The target is a DUF1330 domain-containing protein from a Betaproteobacteria bacterium.

Target sequence: MGICIMNGLEISAEQIEQLRLLPDSGPVIMANFCKYRELSADGAGTGRDAYRRYSSCVISLLKERGGNILWAGNAEAVALGLPEDGDWDFIVLVQYPNRAAFIDMMTSPEYEECNVHRLNGLERHTIIAVEEQFSRFN

Starting minibinder: MKNYELAKLFIKIVFELAEELGMPATKALKDYSDVIIIDLYDQPKEYQEKYGLTAEEVKELREVVKEASNYIDKLNEEQAKKLLKKGEE

Here is the predicted structure of the unmutated complex.
Amino acid sequence: MGICIMNGLEISAEQIEQLRLLPDSGPVIMANFCKYRELSADGAGTGRDAYRRYSSCVISLLKERGGNILWAGNAEAVALGLPEDGDWDFIVLVQYPNRAAFIDMMTSPEYEECNVHRLNGLERHTIIAVEEQFSRFN
Amino acid sequence: MKNYELAKLFIKIVFELAEELGMPATKALKDYSDVIIIDLYDQPKEYQEKYGLTAEEVKELREVVKEASNYIDKLNEEQAKKLLKKGEE
Repeated sequence: MGICIMNGLEISAEQIEQLRLLPDSGPVIMANFCKYRELSADGAGTGRDAYRRYSSCVISLLKERGGNILWAGNAEAVALGLPEDGDWDFIVLVQYPNRAAFIDMMTSPEYEECNVHRLNGLERHTIIAVEEQFSRFN
Repeated sequence: MKNYELAKLFIKIVFELAEELGMPATKALKDYSDVIIIDLYDQPKEYQEKYGLTAEEVKELREVVKEASNYIDKLNEEQAKKLLKKGEE
């Protein structure tokens, strides 16, 4: 769909290449920042409901590739900083065994089926690849 | 509602998802417990209506599901450690 390209909602070939060129350091954490549309793009309901369909669709794909959700939370307020920089609704940290697993999922035909719901539900979505220094999550 | 009743309800929810999605219950438990936890925060009223729960019981169910997921993860880590020690040949 053209709407995802205009808003940076689809991963680009340049972004994929960037991830592939980084030195392999084992597990990666994908820090997801999500902003729901008020109404889904198809107008059938809320953006949050549409995103929920995406979540239900994609969870098996990430688990099959060794991915796991480490942490999830609803954003309540910007405690410090410019309001527009922190204007997110939902934050989720997903660990993959390596960046290749994430790329494999994102480029799979099965993911394309789920992605329709993501584009339907999210106004903005930023994923930052993070090398973990340490964690106290158990 | 007591914790064991909430745990039984969680298992029922997993079995319902497994049947709906056409997958083994163990896979649904492994794959969908995280989604269920997130939904319990995002759609508490849907769970209240579907399962006859109070708002407080939904809050309690969140904690039971988190505890169950943590136990499964810990047991899997312990089993993996044992297999690595025994399987070094």

All the structures and outcomes described here are computed, and none has been measured in an experiment.

The first trial makes two edits in the binder's second helix, D31→Q and D34→N. D31 hydrogen-bonds to the target's S60 and rests against its K63, while D34 forms a salt bridge with that lysine and touches I69. The variant is predicted to bind more weakly, and its placement on the target is uncertain. Removing negative charge beside a lysine could explain this, though the edits cannot be judged separately. The starting design remains the template, the best design so far and the base for the next edit.

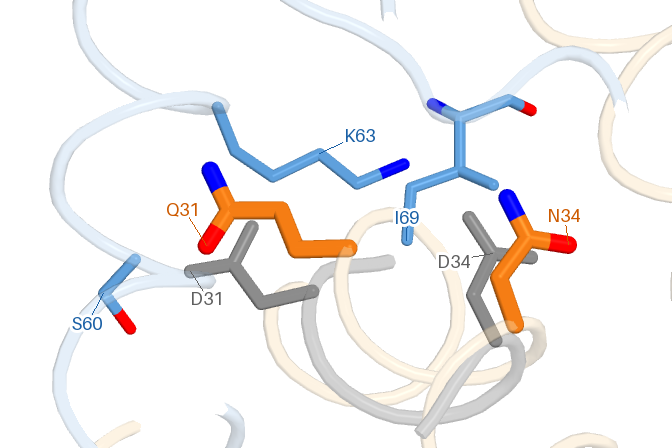
D31→Q and D34→N laid onto the earlier pose near the target's S60, K63 and I69, with old side chains gray, new ones orange and target residues blue. These views use one predicted model apiece and draw its polar contacts as dashes; some don't hold up in repeat predictions, and the text doesn't count them.

Trial 2 is V35→W, also in the second helix, where the valine touches the target's I59. Predicted binding is improved, and the edit enters the template. The tryptophan keeps that contact, spreads across the target's R52, S55 and S56, and hydrogen-bonds to S55. Its broad ring probably covers helix surface that valine cannot reach, outweighing a lost hydrogen bond between binder D42 and target N74.

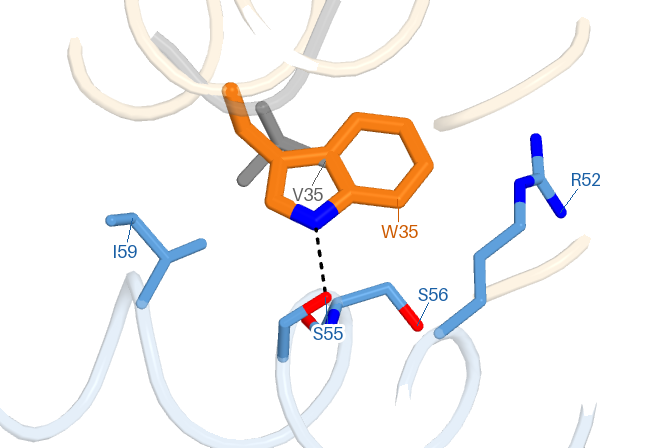
V35→W with the target's R52, S55, S56 and I59.

In trial 3, K27→R replaces a second-helix lysine that pairs with the target's E64. Predicted binding is unchanged. Arginine makes the same salt bridge, so either positive side chain seems to serve. The template keeps lysine.

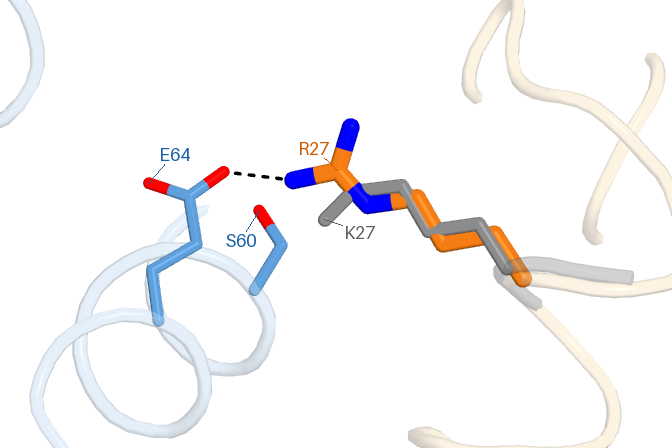
K27→R with the target's S60 and E64.

Trial 4 combines W35→S and D42→S. The tryptophan lies across the target from R52 to I59, and D42, farther along the same binder helix, forms a salt bridge with target R48. This design is expected to be a much weaker binder and is set aside. No reliable pose emerges. Serine offers neither a broad surface nor a charge, and either loss could matter.

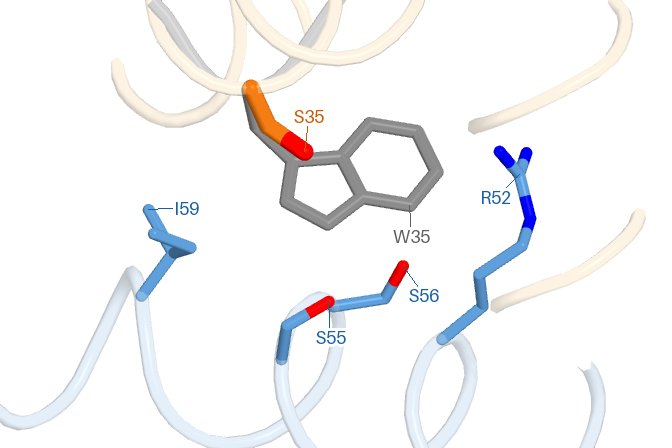
W35→S with the target's R52, S55, S56 and I59.

Trial 5 turns to the binder's first helix with L21→W, at a leucine that only grazes the target's S56. The edit is predicted to strengthen binding and is carried forward. W21 settles against the target's R53, S56 and C57, hydrogen-bonding to S56. Binder E20 gains a salt bridge with target R53, and binder K27 gains contacts with target S60 and E64. The larger ring seems to close a gap, bringing the first helix properly into the interface.

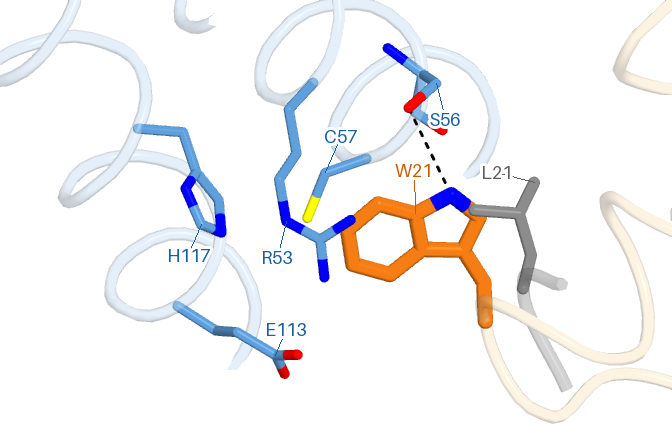
L21→W with the target's R53, S56, C57, E113 and H117.

Trial 6 tries Y32→Q in the second helix. The tyrosine leans on the target's S56 and I59 and hydrogen-bonds to the S56 backbone. The variant is predicted to bind more weakly, so tyrosine stays. Glutamine keeps the backbone bond and adds bonds to the target's S56 and S60, but gives up the ring's packing. Binder D31 also ends up near the like-charged target E64, and binder K27 loses its bond to target S60. On this template, the new polar contacts apparently do not cover those costs.

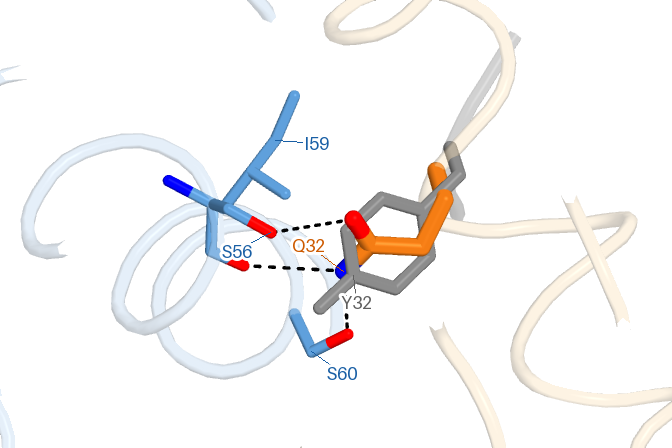
Y32→Q with the target's S56, I59 and S60.

Trial 7 pairs M23→D with E46→W. M23, in the loop after the first helix, touches the target's S60. E46, in the third helix, forms a salt bridge with target R52 but sits near the negative D49. Predicted binding is sharply reduced, and neither edit is kept. The binder cannot be placed with confidence, leaving it unclear whether the new loop charge, the lost salt bridge or the added bulk is responsible.

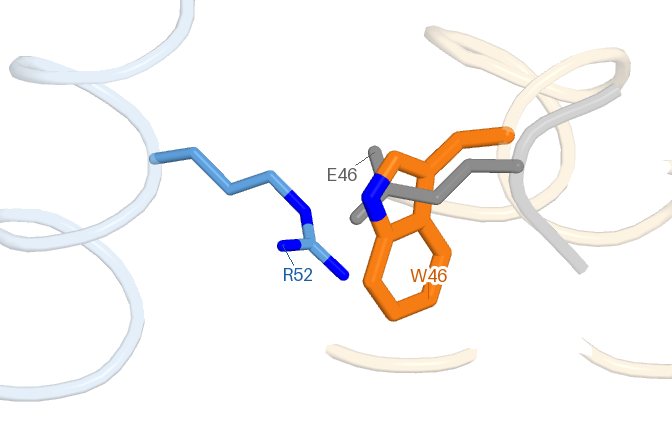
E46→W with the target's R52.

Trial 8 makes M23→R and A80→L. The methionine rests on the target's S60, whereas A80, in the fifth helix, has no lasting contact with the target. The design is expected to be a stronger binder and becomes the template. R23 still lies against S60 and adds a hydrogen bond to the backbone of target C57. Binder W21 now reaches target E113, although binder K27 loses its bond to S60. Arginine's long stem and hydrogen-bonding tip plausibly suit this spot, but a contribution from L80, which stays off the interface, cannot be excluded.

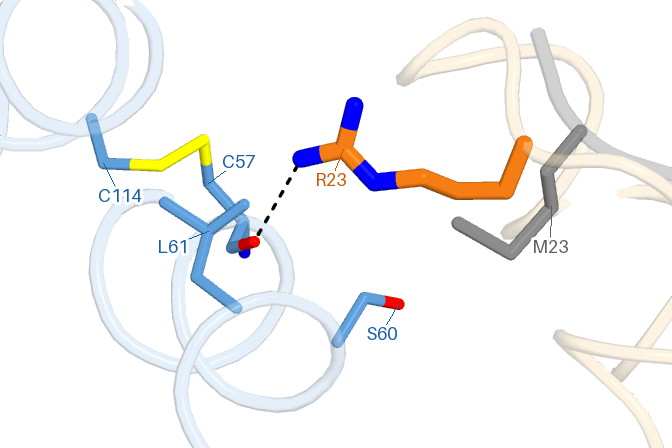
M23→R with the target's C57, S60, L61 and C114.

Trial 9 applies Y32→Q to this new template, along with K86→L. Y32 has its contacts with the target's S56 and I59, while K86 in the fifth helix has no steady partner there. Predicted binding is essentially unchanged, and the template stands. Q32 retains the bond to the S56 backbone, L86 stays clear of the target, and binder R23 gains packing against target C57. Either the tyrosine ring matters less here or the second edit offsets its loss.

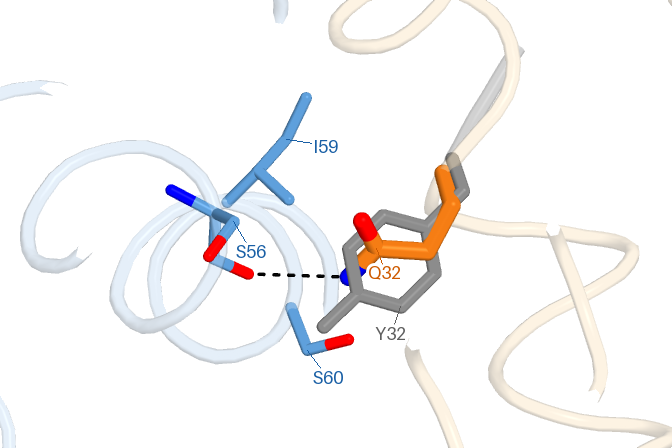
Y32→Q with the target's S56, I59 and S60.

Trial 10 combines W21→L and D42→Y. In the template, W21 touches the target's R53, S56, C57, E113 and H117, while D42 pairs with target R48 and hydrogen-bonds to N74. The edits are predicted to weaken binding greatly and are dropped. L21 makes no steady contact, and binder E20, R23 and K27 each lose an interaction. Y42 lies against the target's R48 and R52 and bonds to D49, but cannot form a salt bridge. The first helix appears to lose its hold, though both edits may contribute.

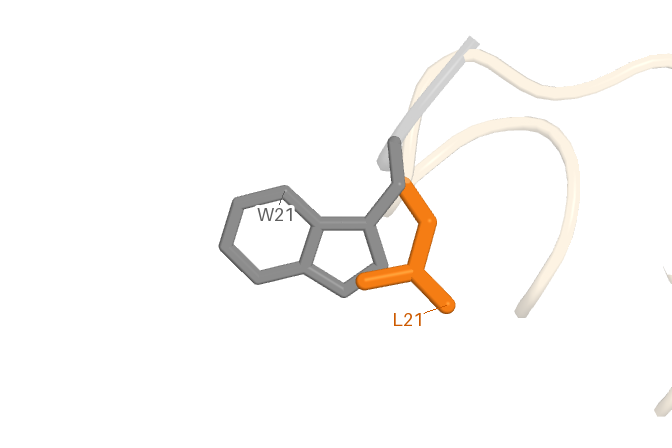
W21→L with the old binder laid onto the new pose and no target residue near enough to draw.

Trial 11 tests Y32→Q alone, again replacing the ring that rests on the target's S56 and I59. Predicted binding holds steady, and the template keeps tyrosine. Glutamine preserves the hydrogen bond to the S56 backbone, with no help needed from K86→L. Since the same edit is unfavorable in trial 6, the ring's value seems to depend on its surroundings, perhaps on whether R23 is present.

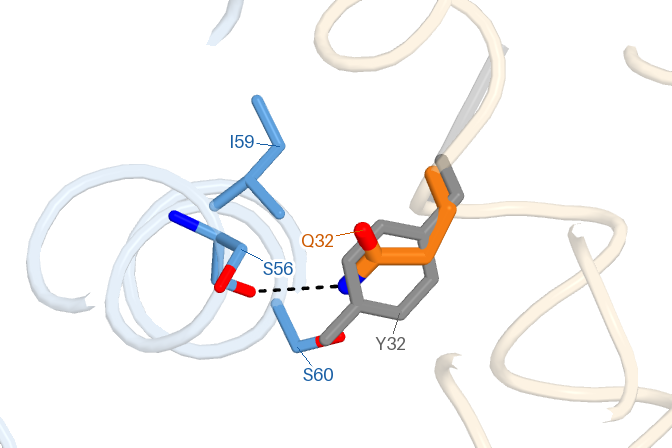
Y32→Q with the target's S56, I59 and S60.

Trial 12 makes F15→K in the first helix and Y41→K in the second, two positions without steady target contact. The variant is predicted to bind more tightly, and both edits join the template. Neither lysine engages the target, and binder I38 loses its contact with target F90. The contacts do not explain the gain, and it cannot be assigned to either edit.

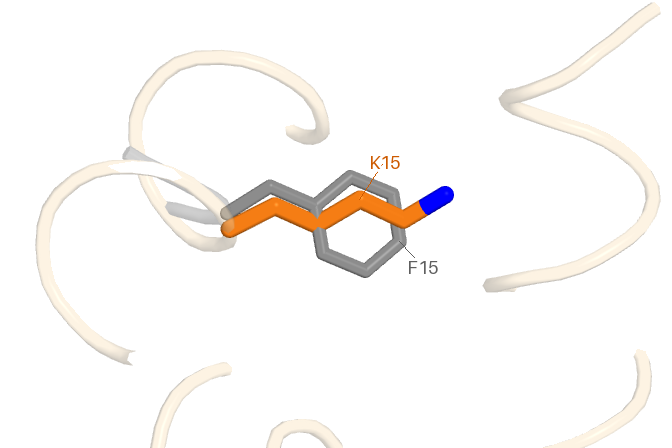
F15→K, with no target residue near enough to draw.

In trial 13, R23→G removes the loop side chain that hydrogen-bonds to the target's C57 backbone and to S60. Predicted binding is reduced, so arginine stays. Glycine makes no lasting contact, binder W21 slips off target E113, and binder Y32 stops packing against target S56. New bonds from binder K27 and D31 to S60 do not compensate. R23 probably helps both through its own contacts and by steadying its neighbors.

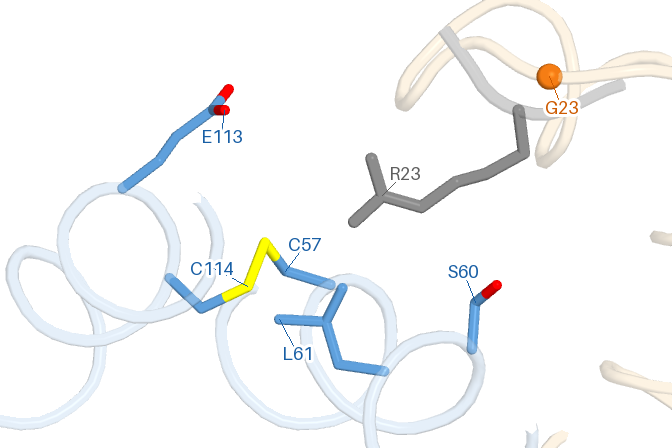
R23→G with the target's C57, S60, L61, E113 and C114.

Trial 14 is D34→K, at the aspartate that pairs with the target's K63. The result is expected to be a far weaker binder and is not kept. K34 finds hydrogen bonds to the target's N68 and the I69 backbone, but the salt bridge is gone and binder W35 loses contact with target I59. Putting a positive charge beside K63 likely turns attraction into repulsion. Together with trial 1, this suggests that position 34 needs its negative charge.

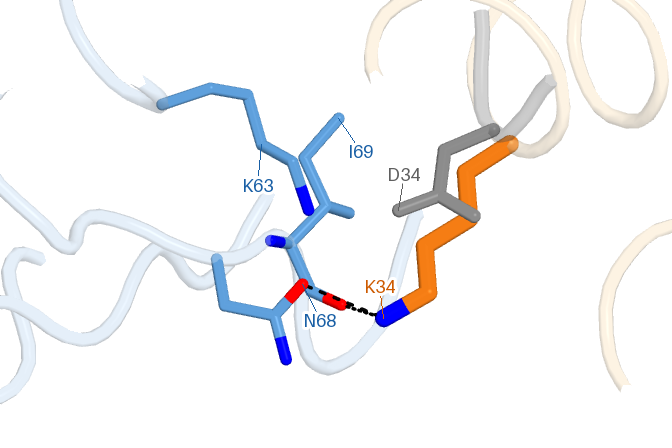
D34→K with the target's K63, N68 and I69.

Trial 15 makes W21→L by itself, replacing the ring that spans the target's R53, S56, C57, E113 and H117. The variant is predicted to bind much more weakly, and tryptophan remains. Leucine reaches only S56 and C57. Binder E20 loses its salt bridge, and binder Y32 loses its hold on target S56. This one edit is enough for a large predicted loss, supporting the idea that W21 anchors the residues around it.

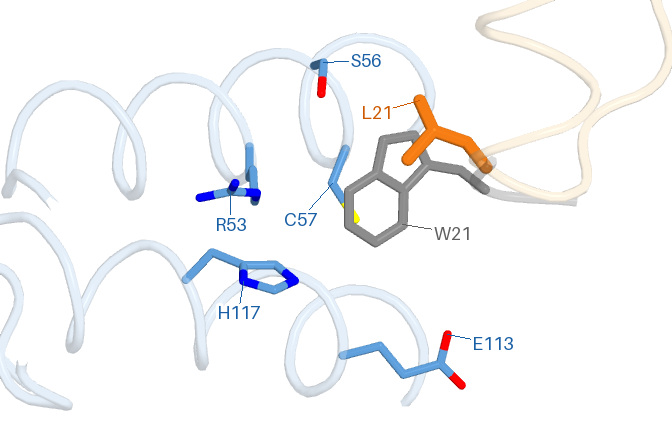
W21→L with the target's R53, S56, C57, E113 and H117.

Trial 16 shortens a first-helix side chain with E20→D, where the glutamate forms a salt bridge with the target's R53. Predicted binding is about the same, and the template is left alone. Aspartate has no steady target contact, presumably for lack of reach, so this bridge seems to contribute little.

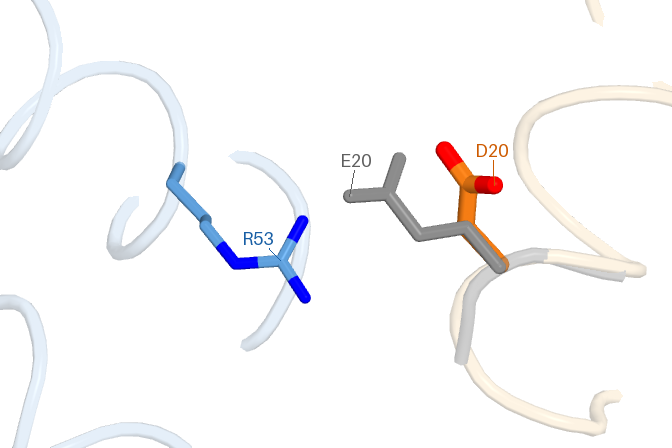
E20→D with the target's R53.

Trial 17 tries Y47→N in the third helix, where the tyrosine just brushes the target's R52. Predicted binding is unchanged, and the edit is not adopted. Asparagine brushes the same arginine, and some contacts shift elsewhere. The position appears too peripheral for the ring to matter.

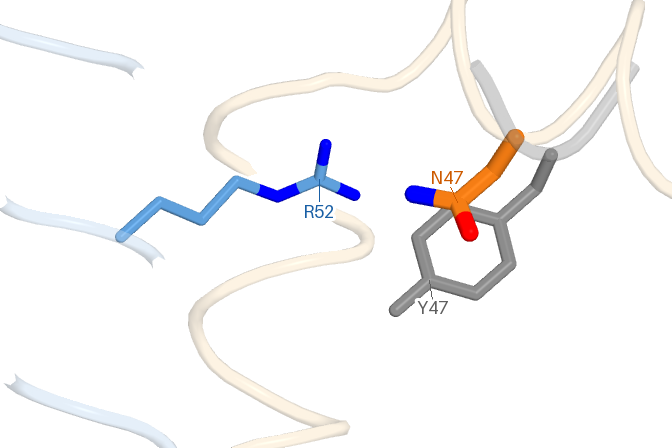
Y47→N with the target's R52.

Trial 18 combines E20→D and D31→S. E20 pairs with the target's R53, and D31 lies against its S60 and K63. The pair is predicted to weaken binding and is set aside. D20 again loses its bridge, S31 keeps the aspartate's packing, and binder K27 no longer packs against target E64. Because E20→D alone makes no difference, suspicion falls on D31→S, by itself or in combination. Losing negative charge near K63 would fit both this result and trial 1.

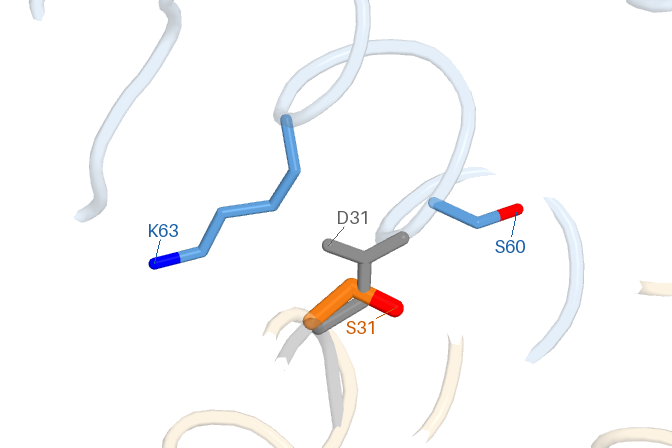
D31→S with the target's S60 and K63.

The best design overall is the template from trial 12, carrying F15→K, L21→W, M23→R, V35→W, Y41→K and A80→L. Its modelled interface is confident, and it is predicted to bind far more tightly than the starting design.

Final sequence: MKNYELAKLFIKIVKELAEEWGRPATKALKDYSDWIIIDLKDQPKEYQEKYGLTAEEVKELREVVKEASNYIDKLNEEQLKKLLKKGEE

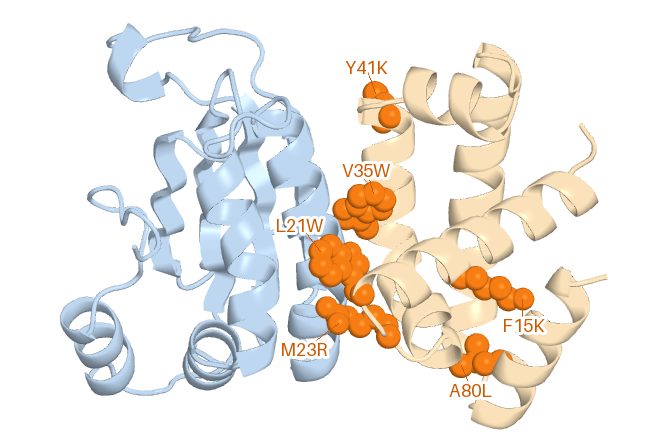
The whole final complex, with the target pale blue, the binder pale orange and the side chains that differ from the start shown as orange spheres.

For this target, the predictions favor large aromatic side chains laid against the helix that runs from R48 to E64. Tryptophan at binder position 21 covers the target's R53, S56 and C57 and extends to E113 and H117, while tryptophan at 35 covers R52, S55, S56 and I59. Each adds a hydrogen bond to a target serine. At binder position 23, they favor arginine, which reaches the target's C57 backbone and S60.

Around that center, the predictions favor acidic side chains facing the target's positive ones, most clearly binder D34, and probably D31, beside target K63. Binder D39 and D42 pair with target R52 and R48, though neither is tested alone. There is more freedom at binder positions 20 and 47, position 27 accepts lysine or arginine, and glutamine can replace tyrosine at 32 on a later template. The changes to avoid are shrinking either tryptophan, stripping the side chain from position 23 and putting a positive charge at 34, since new hydrogen bonds do not reliably make up for lost packing or mismatched charge.